A phenylalanine in a loop of RlpA, a probable bacterial peptidoglycan transglycosylase, offers its aromatic ring to several side chains of a 73-residue minibinder. All structures and outcomes described here are computational predictions, not experimental measurements.

Target sequence: MPQNQSAQQGASTKPEQPGTVLRGKASYYGDEFHGRKTANGEIYDRSKISAAHKTLPFGTIVRVRNLNNNKEIIVRINDRGPFVAGRVIDLSYAAARELDMLRDGVVDVEVTVLE

Starting binder sequence: QRSREERERLYFTFRGLGFEPNEARALARGIDSEKIRELRDEVRREIEELLERADELPPDTVEVLREILAVLQ

In silico complex, binder last:
């Protein structure tokens, strides 16, 4: 094994493995999405905790930390997107409220795959 | 050309890709401005990069990505 593995641990790109850390910006769903189907066939409910990610398997559990205030929430991936540069996750309204990010709209986050 | 029902479906597709409401509305109506083209091109490139590794993605995700790519042309 290469001698410099410690330099690469913080940049894991295997999103299915527990401990994988992703960084980027988070936003949250607009109210007009309420009641529409997500990519996995569930119904988006703004009052429930859920999230969208471009490639993590549906059902993946992640911890999202708002880097502005260090608040955290655990969410389940049930949707796809966003695909715009720099955005790593879109959160349900309820999740964004728990992270105290509604006024900010878009915040820097750390996303950690838990299971 | 596009029906109201089709524009509504496209709007939500583009919002799910991460476009802002005004951008998604413009894309759904087929409006083509310099700013919209630049944003669309960035998303197209991201999707194309993901599809270079299509074998590593769920098959239904690959199908959706290809459909989105066709809409972004």
């Amino acid at each position: 094994m290469p001698q410099n593995q410690s330099a690469q641990q913080g940049a894991s790109t295997k999103p299915e493995q527990p401990g994988t850390v992703l960084r980027g910006k988070a936003s949250y769903y607009g109210d007009e999405f309420h009641g529409r189907k997500t990519a996995n066939g569930e119904i988006y409910d703004r009052s429930k905790i859920s999230a969208a990610h471009k490639t993590l398997p549906f059902g993946t559990i992640v911890r999202v930390r708002n880097l502005n205030n260090n608040k955290e929430i655990i969410v389940r991936i049930n949707d796809r997107g966003p695909f715009v540069a720099g955005r790593v996750i879109d959160l349900s309204y309820a999740a964004a409220r728990e992270l105290d990010m509604l006024r900010d709209g878009v915040v820097d986050v750390e996303v950690t795959v838990l299971e | 050309q596009r029906s109201r029902e089709e524009r509504e479906r496209l709007y939500f597709t583009f919002r799910g890709l991460g476009f802002e409401p005004n951008e998604a509305r413009a894309l759904a109506r087929g409006i083509d401005s310099e700013k919209i083209r630049e944003l669309r091109d960035e998303v197209r490139r991201e999707i194309e990069e993901l599809l270079e590794r299509a074998d590593e993605l769920p098959p239904d995700t690959v199908e959706v990505l290809r459909e989105i790519l066709a809409v972004l042309q």

That phenylalanine is the target's F83, and the binder's L17, V43, I47, L50 and L65 lie against it. Nearby, the binder's first helix meets the target's E32, F33 and R36. Each mutant is compared with the parent sequence, meaning the best design so far, and all mutations are in the binder.

## Mutant 1: L17→R

L17, in the first helix, rests against the target's F83 and forms backbone hydrogen bonds with F83 and V84. Arginine here is strongly disfavored by the calculation, and no reliable binding mode emerges. A long, charged side chain is probably hard to accommodate beside the aromatic ring.

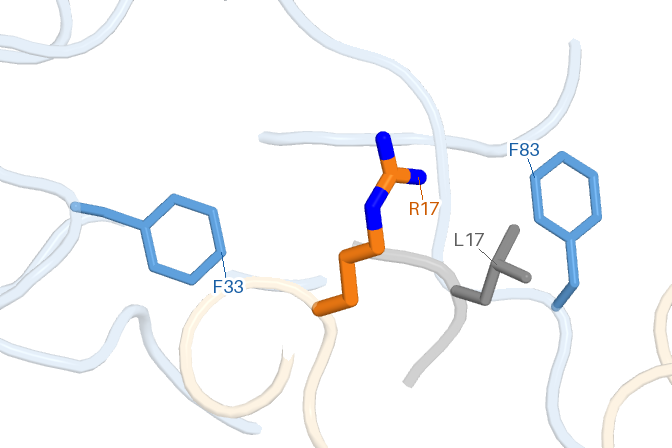
L17→R, overlaid on the parent's pose near target F33 and F83, with the old side chain in gray, the new one in orange and target residues in blue. Only one of the repeated predictions is pictured each time, with dashes for its possible hydrogen bonds; the text counts only contacts that most of the models share.

## Mutant 2: Y11→N

Y11, in the same helix, hydrogen-bonds to the target's E32. The calculation strongly disfavors asparagine, leaving the binder's placement uncertain. Although asparagine can donate a hydrogen bond, it is much shorter than tyrosine and may not reach the carboxylate.

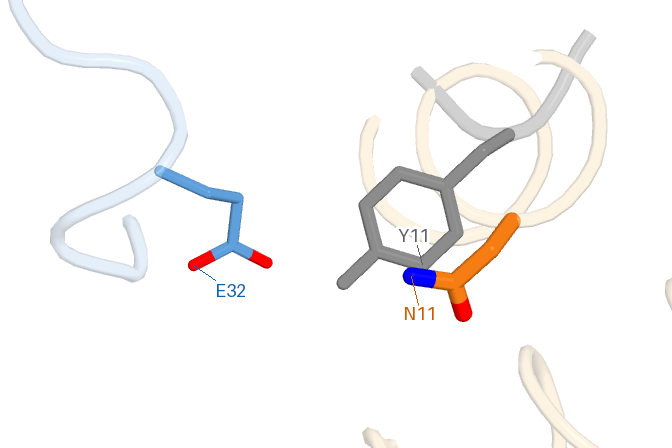
Y11→N, shown with target E32.

## Mutant 3: L57→D

The loop residue L57 leans on the target's T55. Substituting aspartate is heavily disfavored, and the model finds no dependable complex. The likely cost is that of replacing a nonpolar contact with a charge that prefers water.

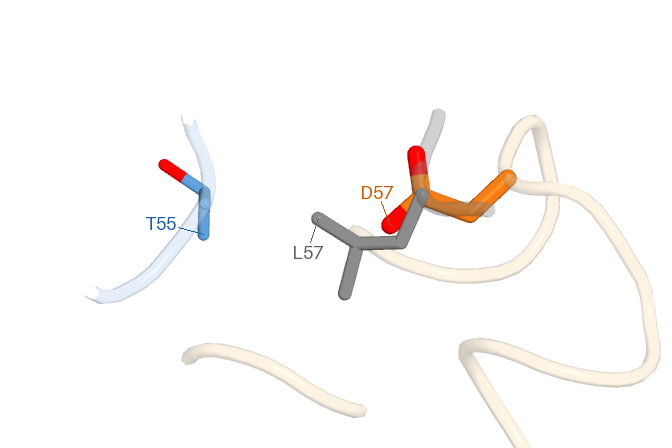
L57→D, overlaid on the parent's pose beside target T55.

## Mutant 4: P58→E

P58, next along the binder loop, has no lasting contact with the target. Glutamate is favored by the calculation, so P58→E enters the parent sequence. The new side chain lies against the target's P57. It forms no salt bridge, but a flexible, polar residue may suit this edge of the interface better than a rigid proline.

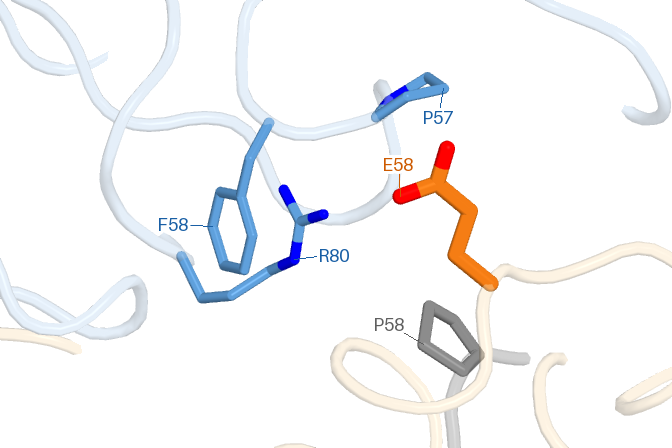
P58→E, shown with target P57, F58 and R80.

## Mutant 5: E42→K

E42, in the third helix, only grazes the target's A85. Reversing its charge is strongly disfavored, and no convincing complex results. So slight a contact cannot explain this, though a positive charge may be unwelcome near a target surface carrying K54, R80 and R87.

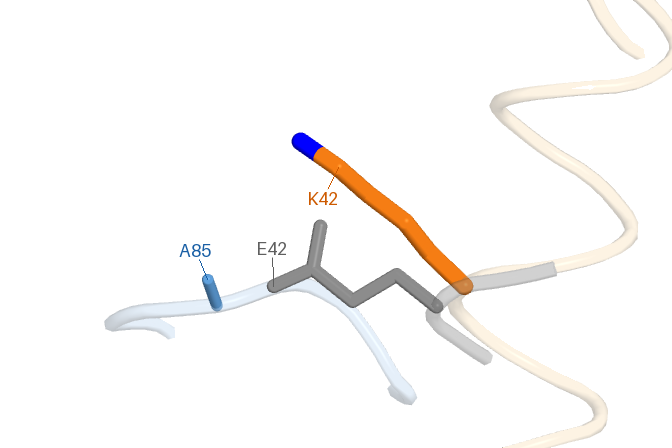
E42→K, shown with target A85.

## Mutant 6: G18→N

G18, in the loop after the first helix, brushes the target's P82, V84 and R87. With asparagine, the design is sharply disfavored and has no well-defined position on the target. Glycine permits close approach and unusual backbone angles, either of which a side chain could compromise.

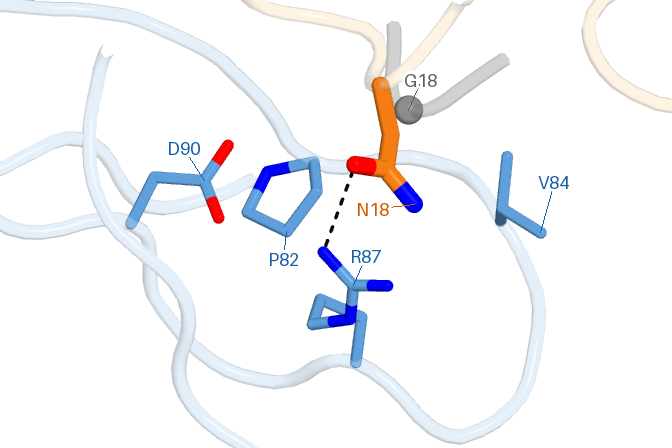
G18→N, shown with target P82, V84, R87 and D90.

## Mutant 7: E49→R

E49 sits in the third helix without a consistent target contact. The calculation favors arginine, and E49→R joins the parent sequence. R49 makes no consistent contact either, but its neighbor L50 now also lies against the target's K54. The benefit may be indirect, perhaps through a small adjustment of the helix.

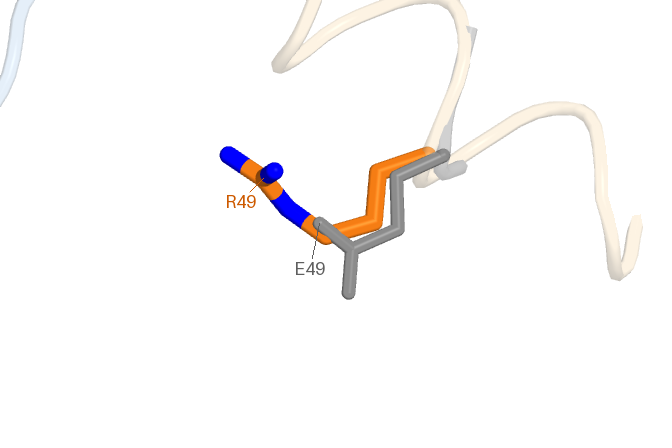
E49→R, with the previous binder overlaid on the new pose and no target residue close enough to draw.

## Mutant 8: E42→K with R49 present

In the updated parent sequence, binder E42 still only skims the target's A85. Lysine is once more strongly disfavored. K42 has no persistent target contact, and the salt bridge from binder E46 to target K54 disappears, while binder T61 gains a contact with target T55. The new lysine, one helical turn from E46, might compete for its carboxylate.

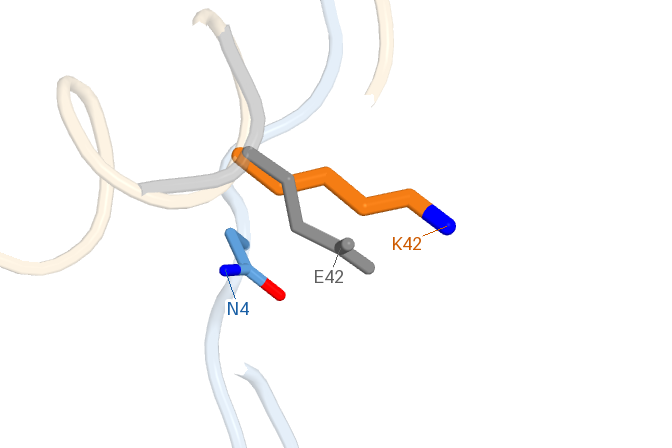
E42→K, with the previous binder overlaid on the new pose and target N4 drawn.

## Mutant 9: V64→I

V64, in the fourth helix, sits against the target's R80. Isoleucine is favored, and the parent sequence takes up V64→I. I64 keeps the R80 contact and also reaches the target's F58. Its extra carbon probably fills space beside that ring while preserving valine's branched, nonpolar character.

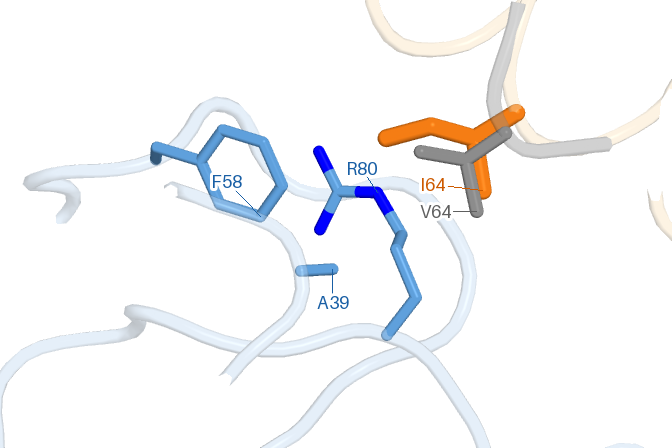
V64→I, shown with target A39, F58 and R80.

## Mutant 10: E20→D/E46→S

The loop residue E20 lightly touches the target's R87, and E46, in the third helix, forms a salt bridge with the target's K54. The calculation strongly disfavors the pair, which yields no trustworthy complex. Serine cannot replace the charge pairing, and aspartate shortens the reach toward R87, but the two effects cannot be separated.

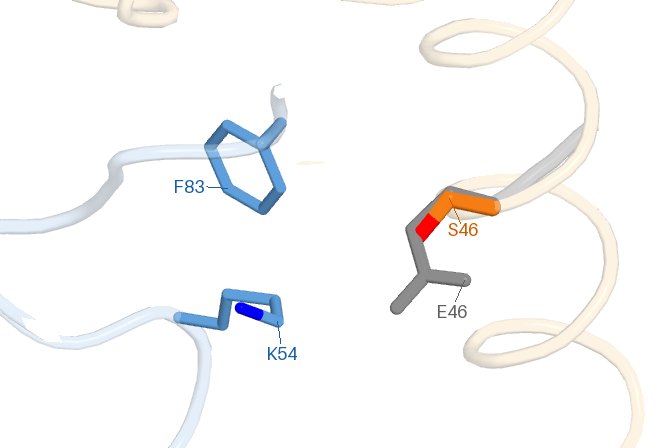
The E46→S mutation, shown with target K54 and F83.

## Mutant 11: E46→N/L50→N

Here the parent residues are E46, paired with target K54, and L50, which covers target K54, T55 and F83. This double mutant is heavily disfavored, and its binding mode is unresolved. Removing a charge and making a hydrophobic contact polar could both contribute, so neither mutation can be blamed alone.

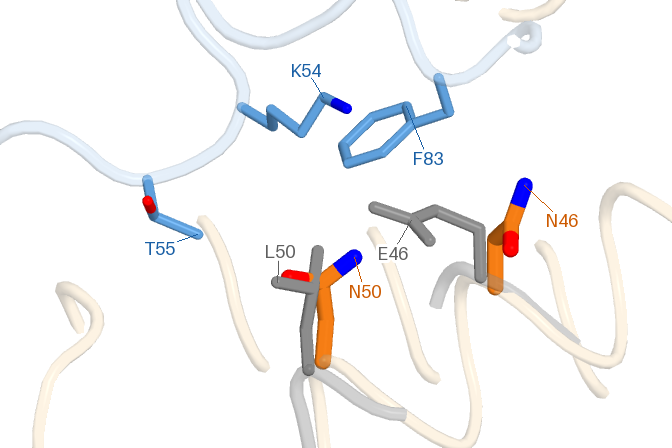
E46→N/L50→N, overlaid on the parent's pose with target K54, T55 and F83.

## Mutant 12: G18→S

Serine is a smaller replacement than asparagine for G18, which skirts the target's P82, V84 and R87. It too is strongly disfavored by the calculation. S18 touches target P82 and hydrogen-bonds to target D90, and binder E46 gains a contact with F83. However, binder L17 loses its backbone hydrogen bonds to both F83 and V84. Even a small side chain seems to push the backbones out of register, at a cost the new contacts do not repay.

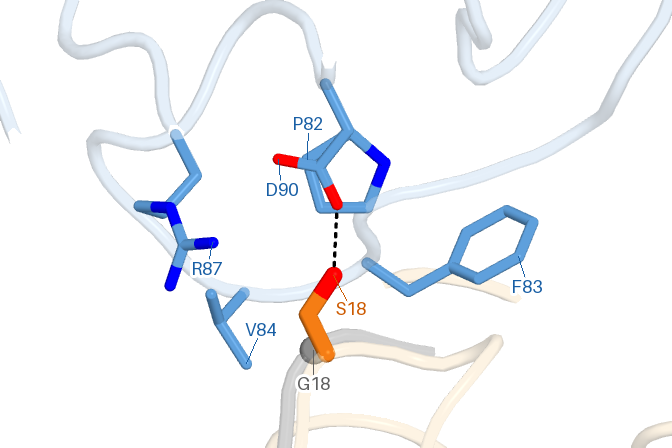
G18→S, shown with target P82, F83, V84, R87 and D90.

## Mutant 13: E42→Q

This mutation neutralizes E42, with its glancing contact to target A85, while keeping its shape. The calculation is essentially indifferent, and the parent retains glutamate. Q42 grazes A85 in the same way. The negative charge thus appears dispensable, suggesting that the trouble with lysine lies in what it introduces.

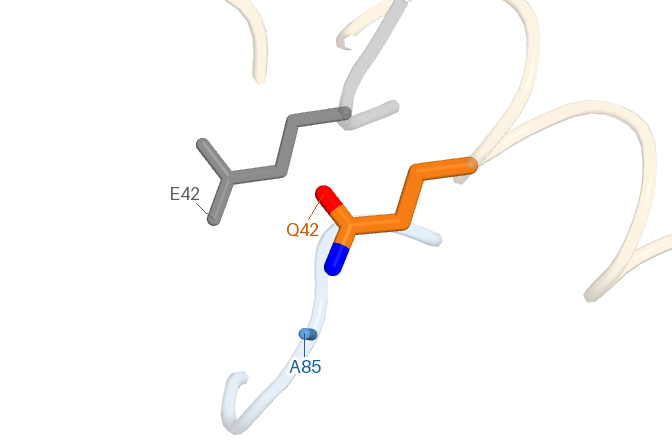
E42→Q, shown with target A85.

## Mutant 14: D55→E

The binder's D55 is a loop residue with no regular target contact. Glutamate is neither favored nor disfavored, so aspartate stays. E55 likewise makes no regular contact, as might be expected of a conservative change away from the interface.

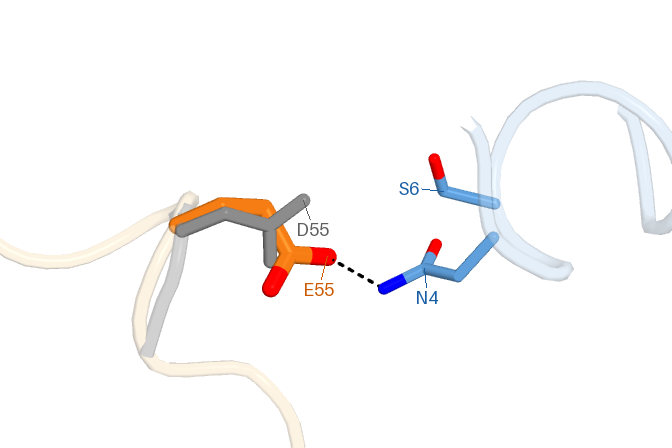
D55→E, with the previous binder overlaid on the new pose and target N4 and S6 drawn.

## Mutant 15: L17→A

Alanine trims L17, which contacts the target's F83 ring and bonds to the backbone of F83 and V84. The result is about level with the parent, which keeps leucine. A17 retains the backbone hydrogen bond to F83 but loses the V84 bond and the side-chain packing. Leucine's bulk therefore seems optional, and arginine was probably penalized for its charge or length.

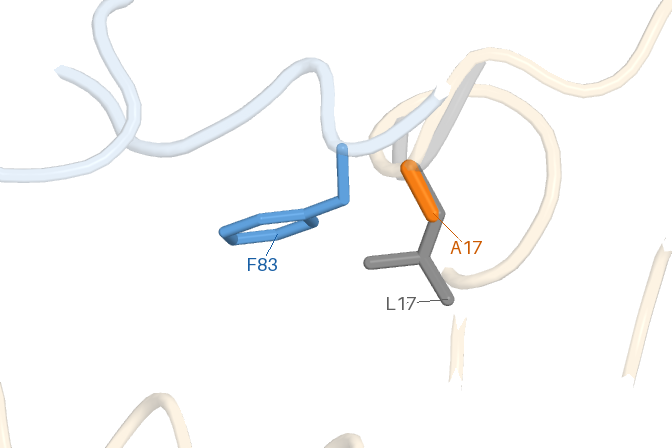
L17→A, shown with target F83.

## Mutant 16: E58→L

Binder E58 lies against the target's P57. Leucine in its place is disfavored and is not kept. L58 still touches P57, and binder T61 gains a contact with target T55, but binder E46 now only rests against target K54, without a salt bridge. Touching P57 is apparently not the whole of glutamate's advantage; its charge or polarity may matter too.

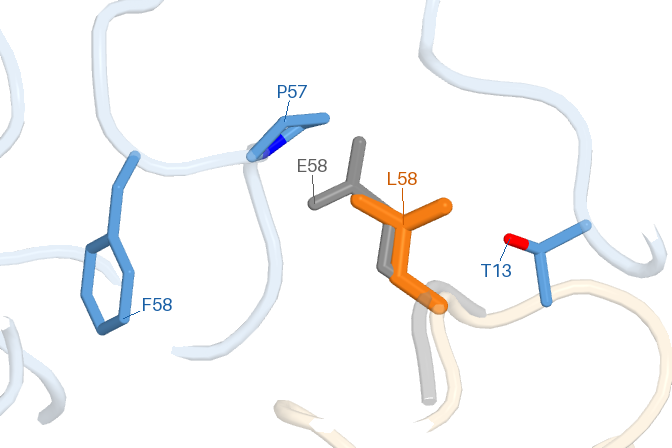
E58→L, shown with target T13, P57 and F58.

## Mutant 17: F14→Y/I68→L

F14, in the first helix, has no stable target contact, whereas I68, in the fourth, touches the target's F83. The calculation favors the pair, and both are carried forward. Y14 remains out of steady contact, and L68 still meets F83. Leucine may fit the ring better, or tyrosine may suit the binder's own surface, but the contacts do not say which mutation helps.

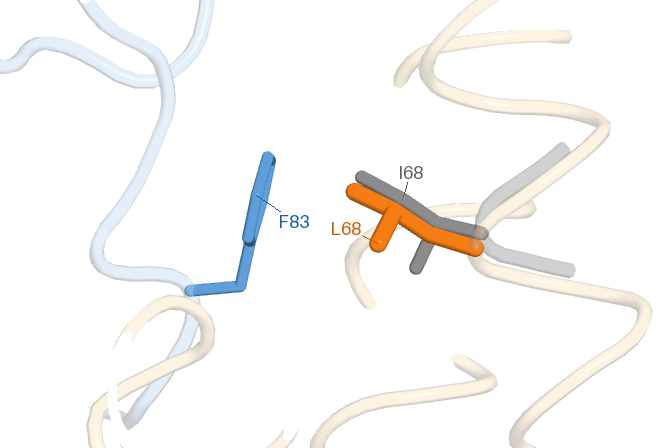
The I68→L mutation, shown with target F83.

## What the target asks of a binder

The best design carries F14→Y/E49→R/P58→E/V64→I/I68→L. The calculation favors it strongly over the starting sequence and models its interface with confidence.

Final binder sequence: QRSREERERLYFTYRGLGFEPNEARALARGIDSEKIRELRDEVRREIERLLERADELEPDTVEILRELLAVLQ

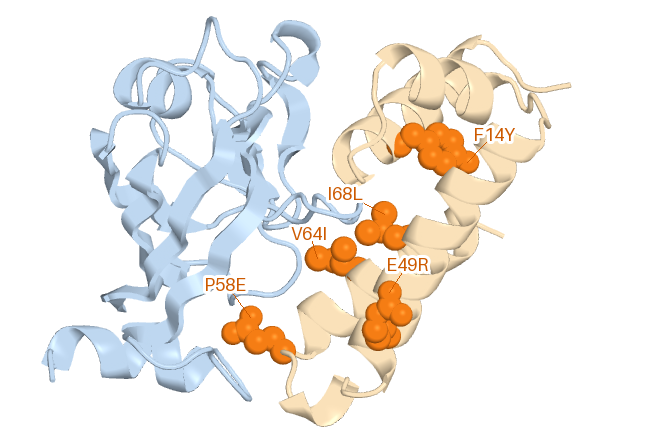
The final complex, with the target in pale blue, the binder in pale orange and side chains that differ from the start as orange spheres.

The predictions favor a nonpolar cradle for the target's F83, built from binder V43, I47, L50, L65 and L68. Beside it, they favor glycine at binder position 18 and a nonpolar residue, leucine or alanine, at 17, allowing hydrogen bonds to the target backbone. In the first helix, Y11 and R15 supply long polar partners for target E32, while F12 covers E32, F33 and R36.

On the other flank, the models prefer leucine at binder position 57 against target T55, glutamate at 58 against target P57, and isoleucine at 64 against target A39, F58 and R80, with binder T61 hydrogen-bonding to R80. Binder E46 is best retained, since every mutant that replaces it or loses its salt bridge to target K54 is disfavored, although that bridge is never tested alone and does not appear in the final model.

The changes predicted to hurt are arginine at binder position 17, aspartate at 57, lysine at 42, leucine at 58, a short amide at 11, and even a small side chain at 18.